Researcher: The target is a DUF1902 domain-containing protein from Hyphomicrobiales.

Target sequence: MSEKLRVICYQDHGVWLAQALEHDICVQADSLDDLYGRLEVAVRLESESGGLDNIAPAPAHFQRMWDKKAGSYTPMSANSDHYEMALAA

Starting minibinder: MLVRARYLAQIRRKGKLVITFLVSFEKGGSERVYQFVAEFDLKTDEVKILSHDPISEKLAEIAIKAVEAFGRKLVKQYKEMLKRGEEEDEENN

This is the structural model for those sequences.
């Protein structure tokens, strides 16, 4: 069964952050393309080492950011069957 | 020589916050960067260095202090974020 993660992306002080909702995984980078690459590596490593089941859901704040999101985006480097990416408002 | 810690990723596992840092050492326009992974216990505030890039013992001591100091600030901010989320839910309900 393929698990799909919702990911809210936002900027803070000129840096991009990506926060998954179903599992509290957050990465940062200088660009959206780098952001996706780091997110994919982080999720893959955790899936392979201990699995995602023991990673708690993101803080509730991020679900509210998702509910108010500005729109979806697709990373240039991704065929995003595993992720639903969105930009915060 | 300037030393900065910048976080790359954080993951919450069962009451612990695991944070990946980039620690930069800058001198004379040159920069060396090392990855450190630390685990912060949200209940006890204990910190544990899980792994790091190869680095001299002298620089490791400096990096670990920077990671611990910045990490404790991140943990405080994380706990504050959880508290605000609970308050917003109460206001909306």
């Amino acid at each position: 069964m393929s698990e799909k993660l919702r990911v809210i992306c936002y900027q803070d002080h000129g840096v991009w952050l990506a926060q998954a909702l179903e599992h509290d995984i957050c990465v940062q980078a200088d660009s959206l393309d780098d952001l996706y690459g780091r997110l994919e590596v982080a999720v893959r490593l955790e899936s392979e080492s201990g699995g995602l089941d023991n990673i708690a859901p993101a803080p509730a704040h991020f679900q509210r950011m998702w509910d108010k999101k500005a729109g979806s985006y697709t990373p240039m480097s991704a065929n995003s069957d595993h992720y639903e990416m969105a930009l915060a408002a | 020589m300037l030393v900065r810690a910048r976080y790359l990723a954080q993951i919450r596992r069962k009451g612990k916050l695991v944070i990946t840092f980039l620690v930069s050492f800058e001198k004379g326009g040159s920069e060396r960067v090392y990855q450190f992974v630390a685990e912060f216990d949200l209940k006890t505030d204990e910190v544990k260095i899980l792994s790091h890039d190869p680095i001299s013992e002298k620089l490791a001591e400096i990096a670990i202090k920077a990671v611990e100091a910045f990490g404790r600030k991140l943990v405080k901010q994380y706990k504050e974020m959880l508290k605000r989320g609970e308050e917003e839910d109460e206001e909306n309900n």

Modeller: All structures and binding outcomes here are computed, not measured.

Researcher: What do Y7L, L8T and R13Y do to the binder?

Modeller: They are predicted to weaken binding. All three lie in its first strand. Neither this variant nor the start docks reliably, so contacts cannot explain the loss.

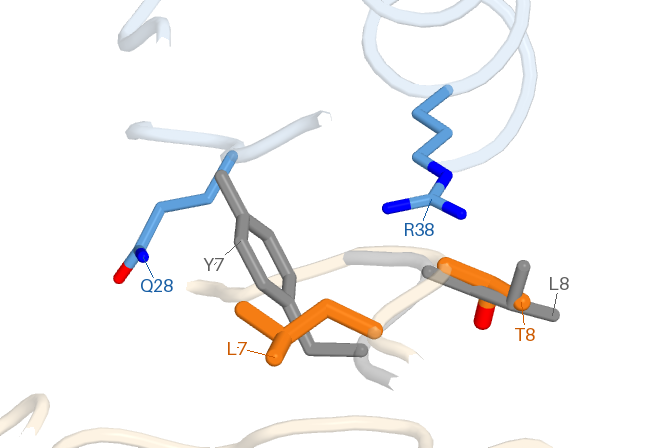
Y7L and L8T near target Q28 and R38, with the old binder overlaid on the new pose, old side chains gray, new ones orange and target residues blue. Throughout, dashed lines are the polar contacts of just the one model drawn; some don't hold up in repeat predictions, and the text doesn't count them.

Researcher: What about R12K, R13A and R84Y?

Modeller: Predicted binding weakens. Two strand arginines and one in the helix are replaced, reducing positive charge, and the binder's placement stays uncertain.

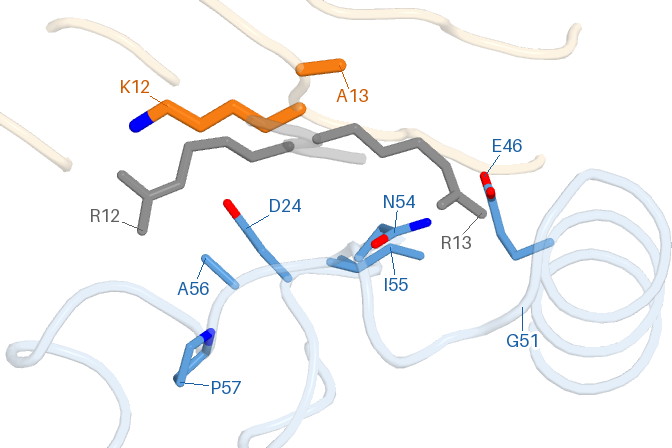
R12K and R13A, with target residues including D24, E46 and N54.

Researcher: And R13L alone?

Modeller: It is also predicted to weaken binding. This strand position may prefer arginine to a hydrophobic side chain, but no dependable pose shows why.

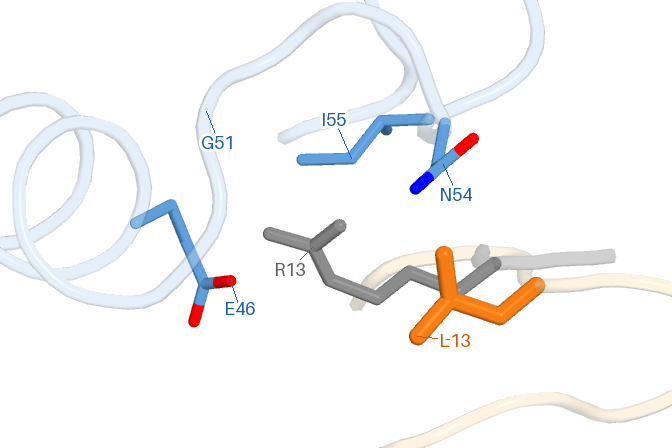
R13L with target E46, G51, N54 and I55.

Researcher: How do L8F, R12H and E88K fare?

Modeller: They are expected to weaken binding. The strand gains two rings and a helix charge reverses, without settling how the binder docks.

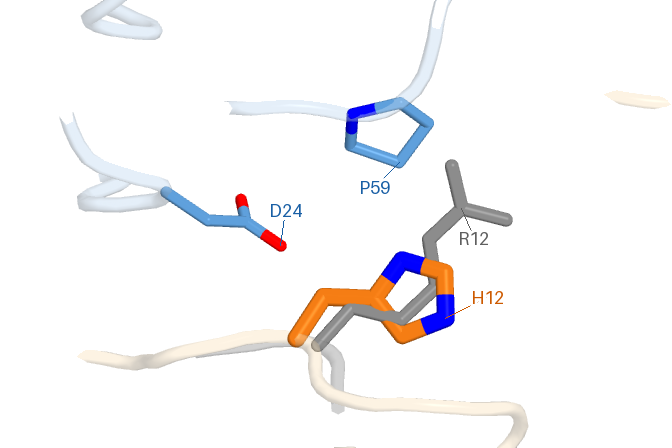
R12H near target D24 and P59, with the old binder overlaid on the new pose.

Researcher: What does L8A do?

Modeller: It weakens predicted binding. Alanine removes most of this strand residue's hydrophobic surface, though its partners remain unclear.

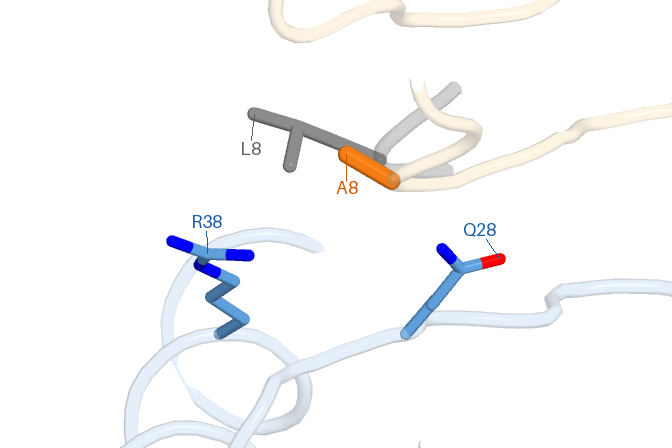
L8A with target Q28 and R38.

Researcher: And I11L, R13D and Y78F?

Modeller: Together they are predicted to weaken binding. They alter branching and reverse a charge in the strand, and remove a hydroxyl from the helix. With docking unresolved, none can be singled out.

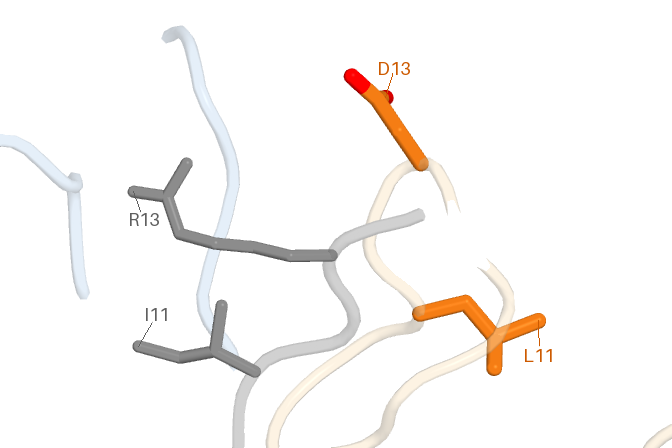
I11L and R13D, with the old binder overlaid on the new pose.

Researcher: What about L8F by itself?

Modeller: Modelled binding weakens, again without trustworthy contacts. Both a larger and a smaller side chain trail leucine here, and the start remains the running best.

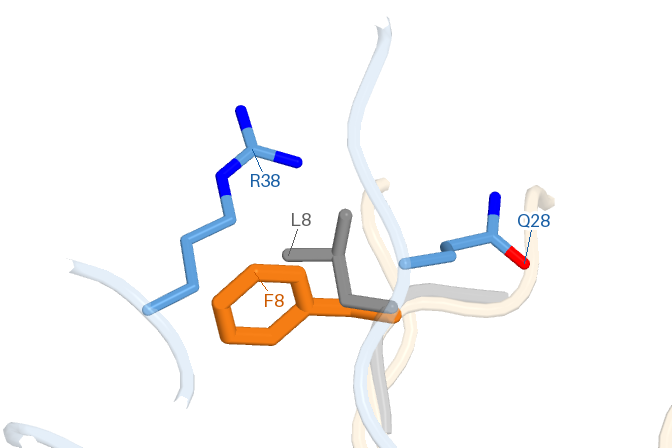
L8F with target Q28 and R38.

Researcher: What happens with Q10R?

Modeller: It is predicted to strengthen binding greatly, and the binder now docks convincingly. In the first strand, R10 forms a salt bridge with target D24, hydrogen-bonds to target Q19 and rests against target C26, with which it also pairs backbones. Arginine's long, charged side chain probably anchors the strand as the shorter, neutral glutamine could not. This becomes the running best.

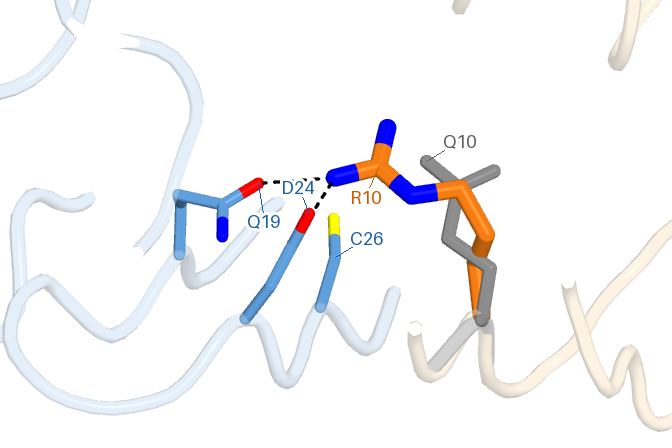
Q10R with target Q19, D24 and C26.

Researcher: Building on that, what do L8E, K14S and R84Y do?

Modeller: They are predicted to weaken binding. Like leucine, E8 pairs backbones with target Q28 and lies against target R38, but it gains no salt bridge. In the loop, S14 only grazes target N54, where lysine made fuller contact. Binder position 84 stays uninvolved. Elsewhere, binder R12 and R13 lose contacts with target A56, G50 and G51, and binder R6 nears the similarly charged target R38. Any of these shifts could contribute.

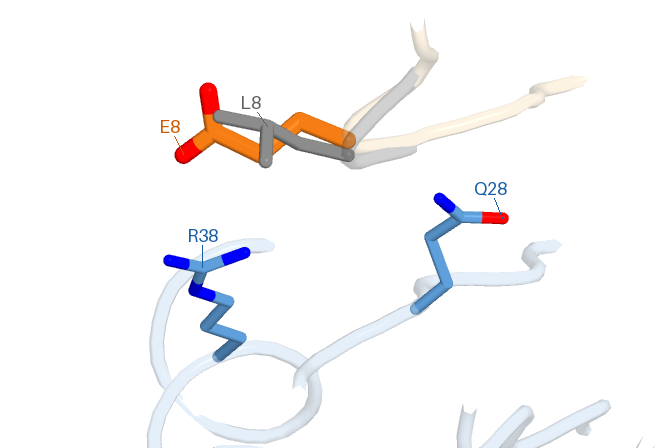
L8E with target Q28 and R38.

Researcher: How about Y7R, L8I and K14P?

Modeller: This round is predicted to strengthen binding. Where tyrosine simply leaned on target Q28, R7 makes side-chain and backbone hydrogen bonds with it. I8 preserves leucine's contacts with target Q28 and R38, and P14 still meets target N54. The new bonds, isoleucine's preference for strands and a stiffer loop may outweigh contacts lost with target G50, I55 and A56, but the credit cannot be divided. All three changes join Q10R in the running best.

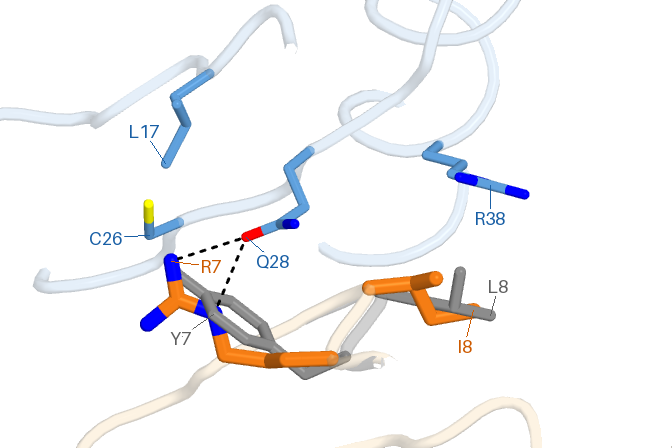
Y7R and L8I with target L17, C26, Q28 and R38.

Researcher: What does R10K do?

Modeller: It sharply weakens predicted binding. Lysine keeps the bonds to target Q19, D24 and C26, so the contacts do not explain the drop. Perhaps arginine's broad, flat guanidinium group spans Q19 and D24 with better geometry. R10 stays.

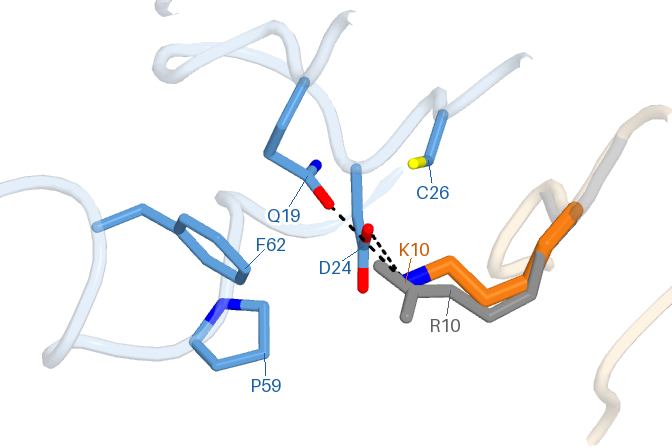
R10K with target Q19, D24, C26, P59 and F62.

Researcher: And P14Q, G85Q and E88K?

Modeller: They are expected to weaken binding greatly. Q14 adds a backbone hydrogen bond with target N54, and Q85, in the helix, touches target A60 and hydrogen-bonds to target R64, which glycine hardly reached. However, K88 replaces a salt bridge to R64 with a nearby like charge, and binder Y78 leaves target P59. That repulsion plausibly outweighs the gains, although E88K is not isolated.

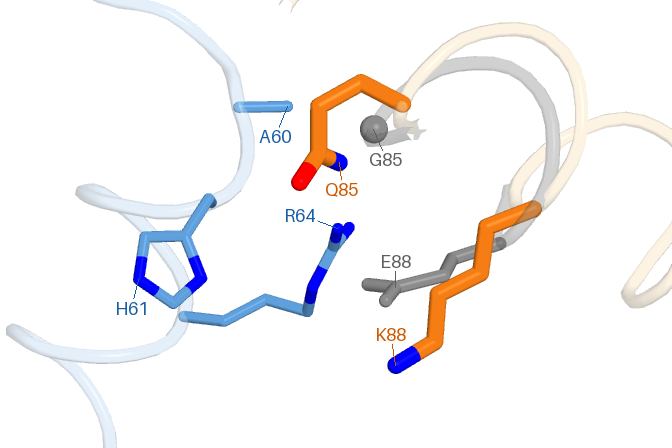
G85Q and E88K with target A60, H61 and R64.

Researcher: What about M81E?

Modeller: It is predicted to weaken binding. This helix methionine nestles against target P59 and F62, whereas glutamate keeps only P59. A carboxylate probably suits those nonpolar rings poorly.

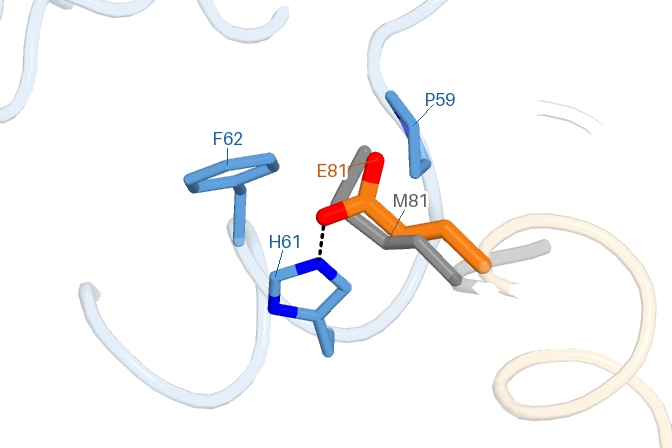
M81E with target P59, H61 and F62.

Researcher: And the opposite charge, M81R?

Modeller: Predicted binding weakens greatly. Arginine still reaches target P59 and F62, so touching them is not enough. Binder R6 also approaches target R38, which may repel it. Taken with glutamate, this suggests the patch disfavors either charge.

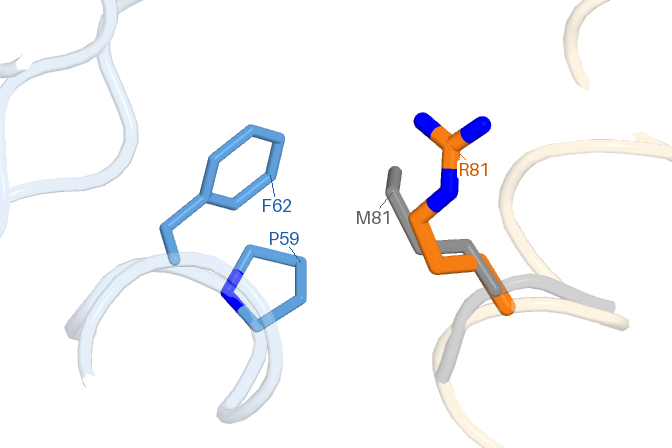
M81R with target P59 and F62.

Researcher: What follows from I8R, A9F and E88V?

Modeller: They are predicted to weaken binding severely, and reliable docking disappears. Judging from the earlier pose, R8 would bring positive charge beside target R38, F9 might crowd target C26 and V27, which alanine only brushed, and V88 cannot form the salt bridge with target R64. These explanations cannot be separated.

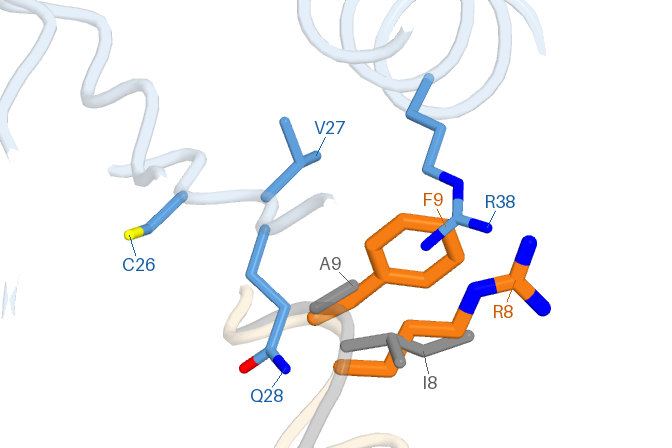
I8R and A9F with target C26, V27, Q28 and R38.

Researcher: How do R7K, R12K and G85D compare?

Modeller: Predicted binding is essentially unchanged. The lysines preserve the arginines' contacts, K7 with target Q28 and K12 with target D24. Unlike glycine, D85 fits against target P59, A60 and H61, hydrogen-bonds to the backbone there and forms a salt bridge with target R64. Meanwhile, binder Y78 loses target P59. Gains and losses may cancel, and the changes are not kept.

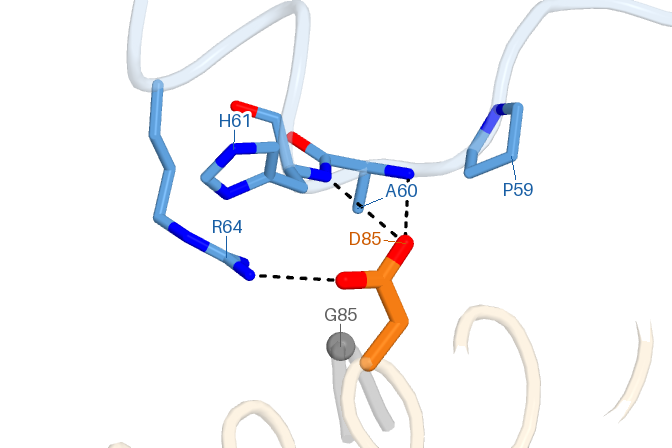
G85D with target P59, A60, H61 and R64.

Researcher: What about A9S, A66L and M81F?

Modeller: They greatly weaken modelled binding. S9 sits more firmly against target V27, and helix position 66, previously uninvolved, meets target M85 and L87. Binder M1 and V3 also pair backbones with target A89 and L87. But F81, while keeping target P59, trades target F62 for M76. The rigid ring may fit less well than flexible methionine, though the other changes could be responsible.

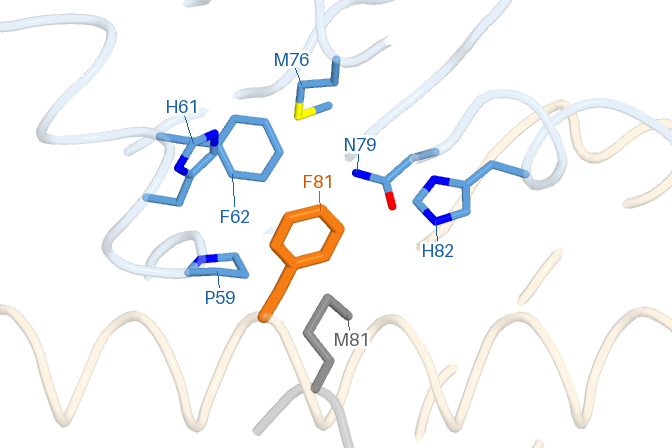
M81F with target residues including P59, F62 and M76.

Researcher: And M81Q, L82A and E88I?

Modeller: These are predicted to weaken binding greatly. All three helix positions disengage: 81 from target P59 and F62, 82 from P59, and 88 from target R64. Removing hydrophobic surface and a salt bridge together probably loosens the helix's grip.

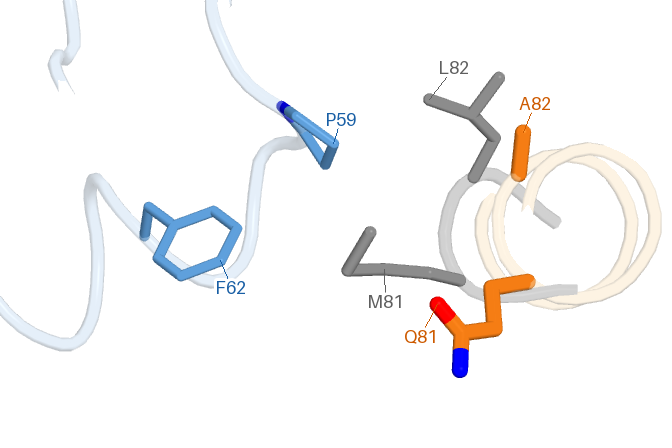
M81Q and L82A with target P59 and F62.

Researcher: Which design is best overall?

Modeller: The one carrying Y7R, L8I, Q10R and K14P. It has a confidently modelled interface and is predicted to bind far more strongly than the start.

Final sequence: MLVRARRIARIRRPGKLVITFLVSFEKGGSERVYQFVAEFDLKTDEVKILSHDPISEKLAEIAIKAVEAFGRKLVKQYKEMLKRGEEEDEENN

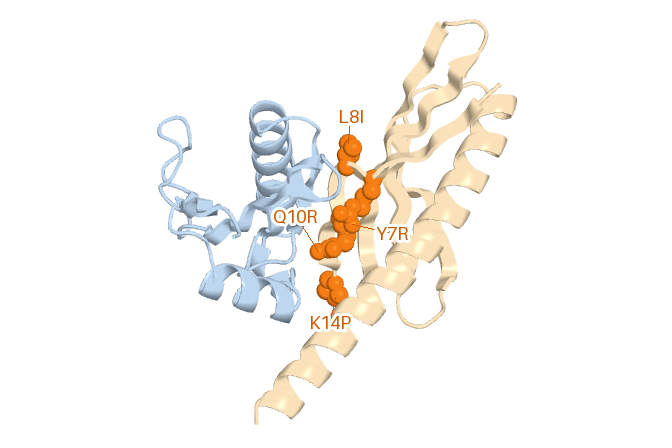
The final complex, with the target pale blue, the binder pale orange and the side chains from Y7R, L8I, Q10R and K14P as orange spheres.

Researcher: What does this target want from a binder?

Modeller: The predictions favor a strand that pairs backbones with target D24, C26 and Q28. The clearest preference is arginine at binder position 10, reaching target Q19 and D24. Around it, they favor a long hydrogen-bond donor at 7, isoleucine or leucine at 8 and probably a small residue at 9. Binder I11 covers target I25, R13 pairs with target E46, and P14 meets target N54.

On the helix, they favor methionine at 81 against target P59 and F62. Keeping binder Y78 and L82 beside P59, and acidic E88 and D89 beside target R64, also looks useful, though none is tested alone. They argue against lysine at 10, either charge at 81 and, less certainly, losing the acid at 88. Extra contacts alone do not ensure stronger predicted binding.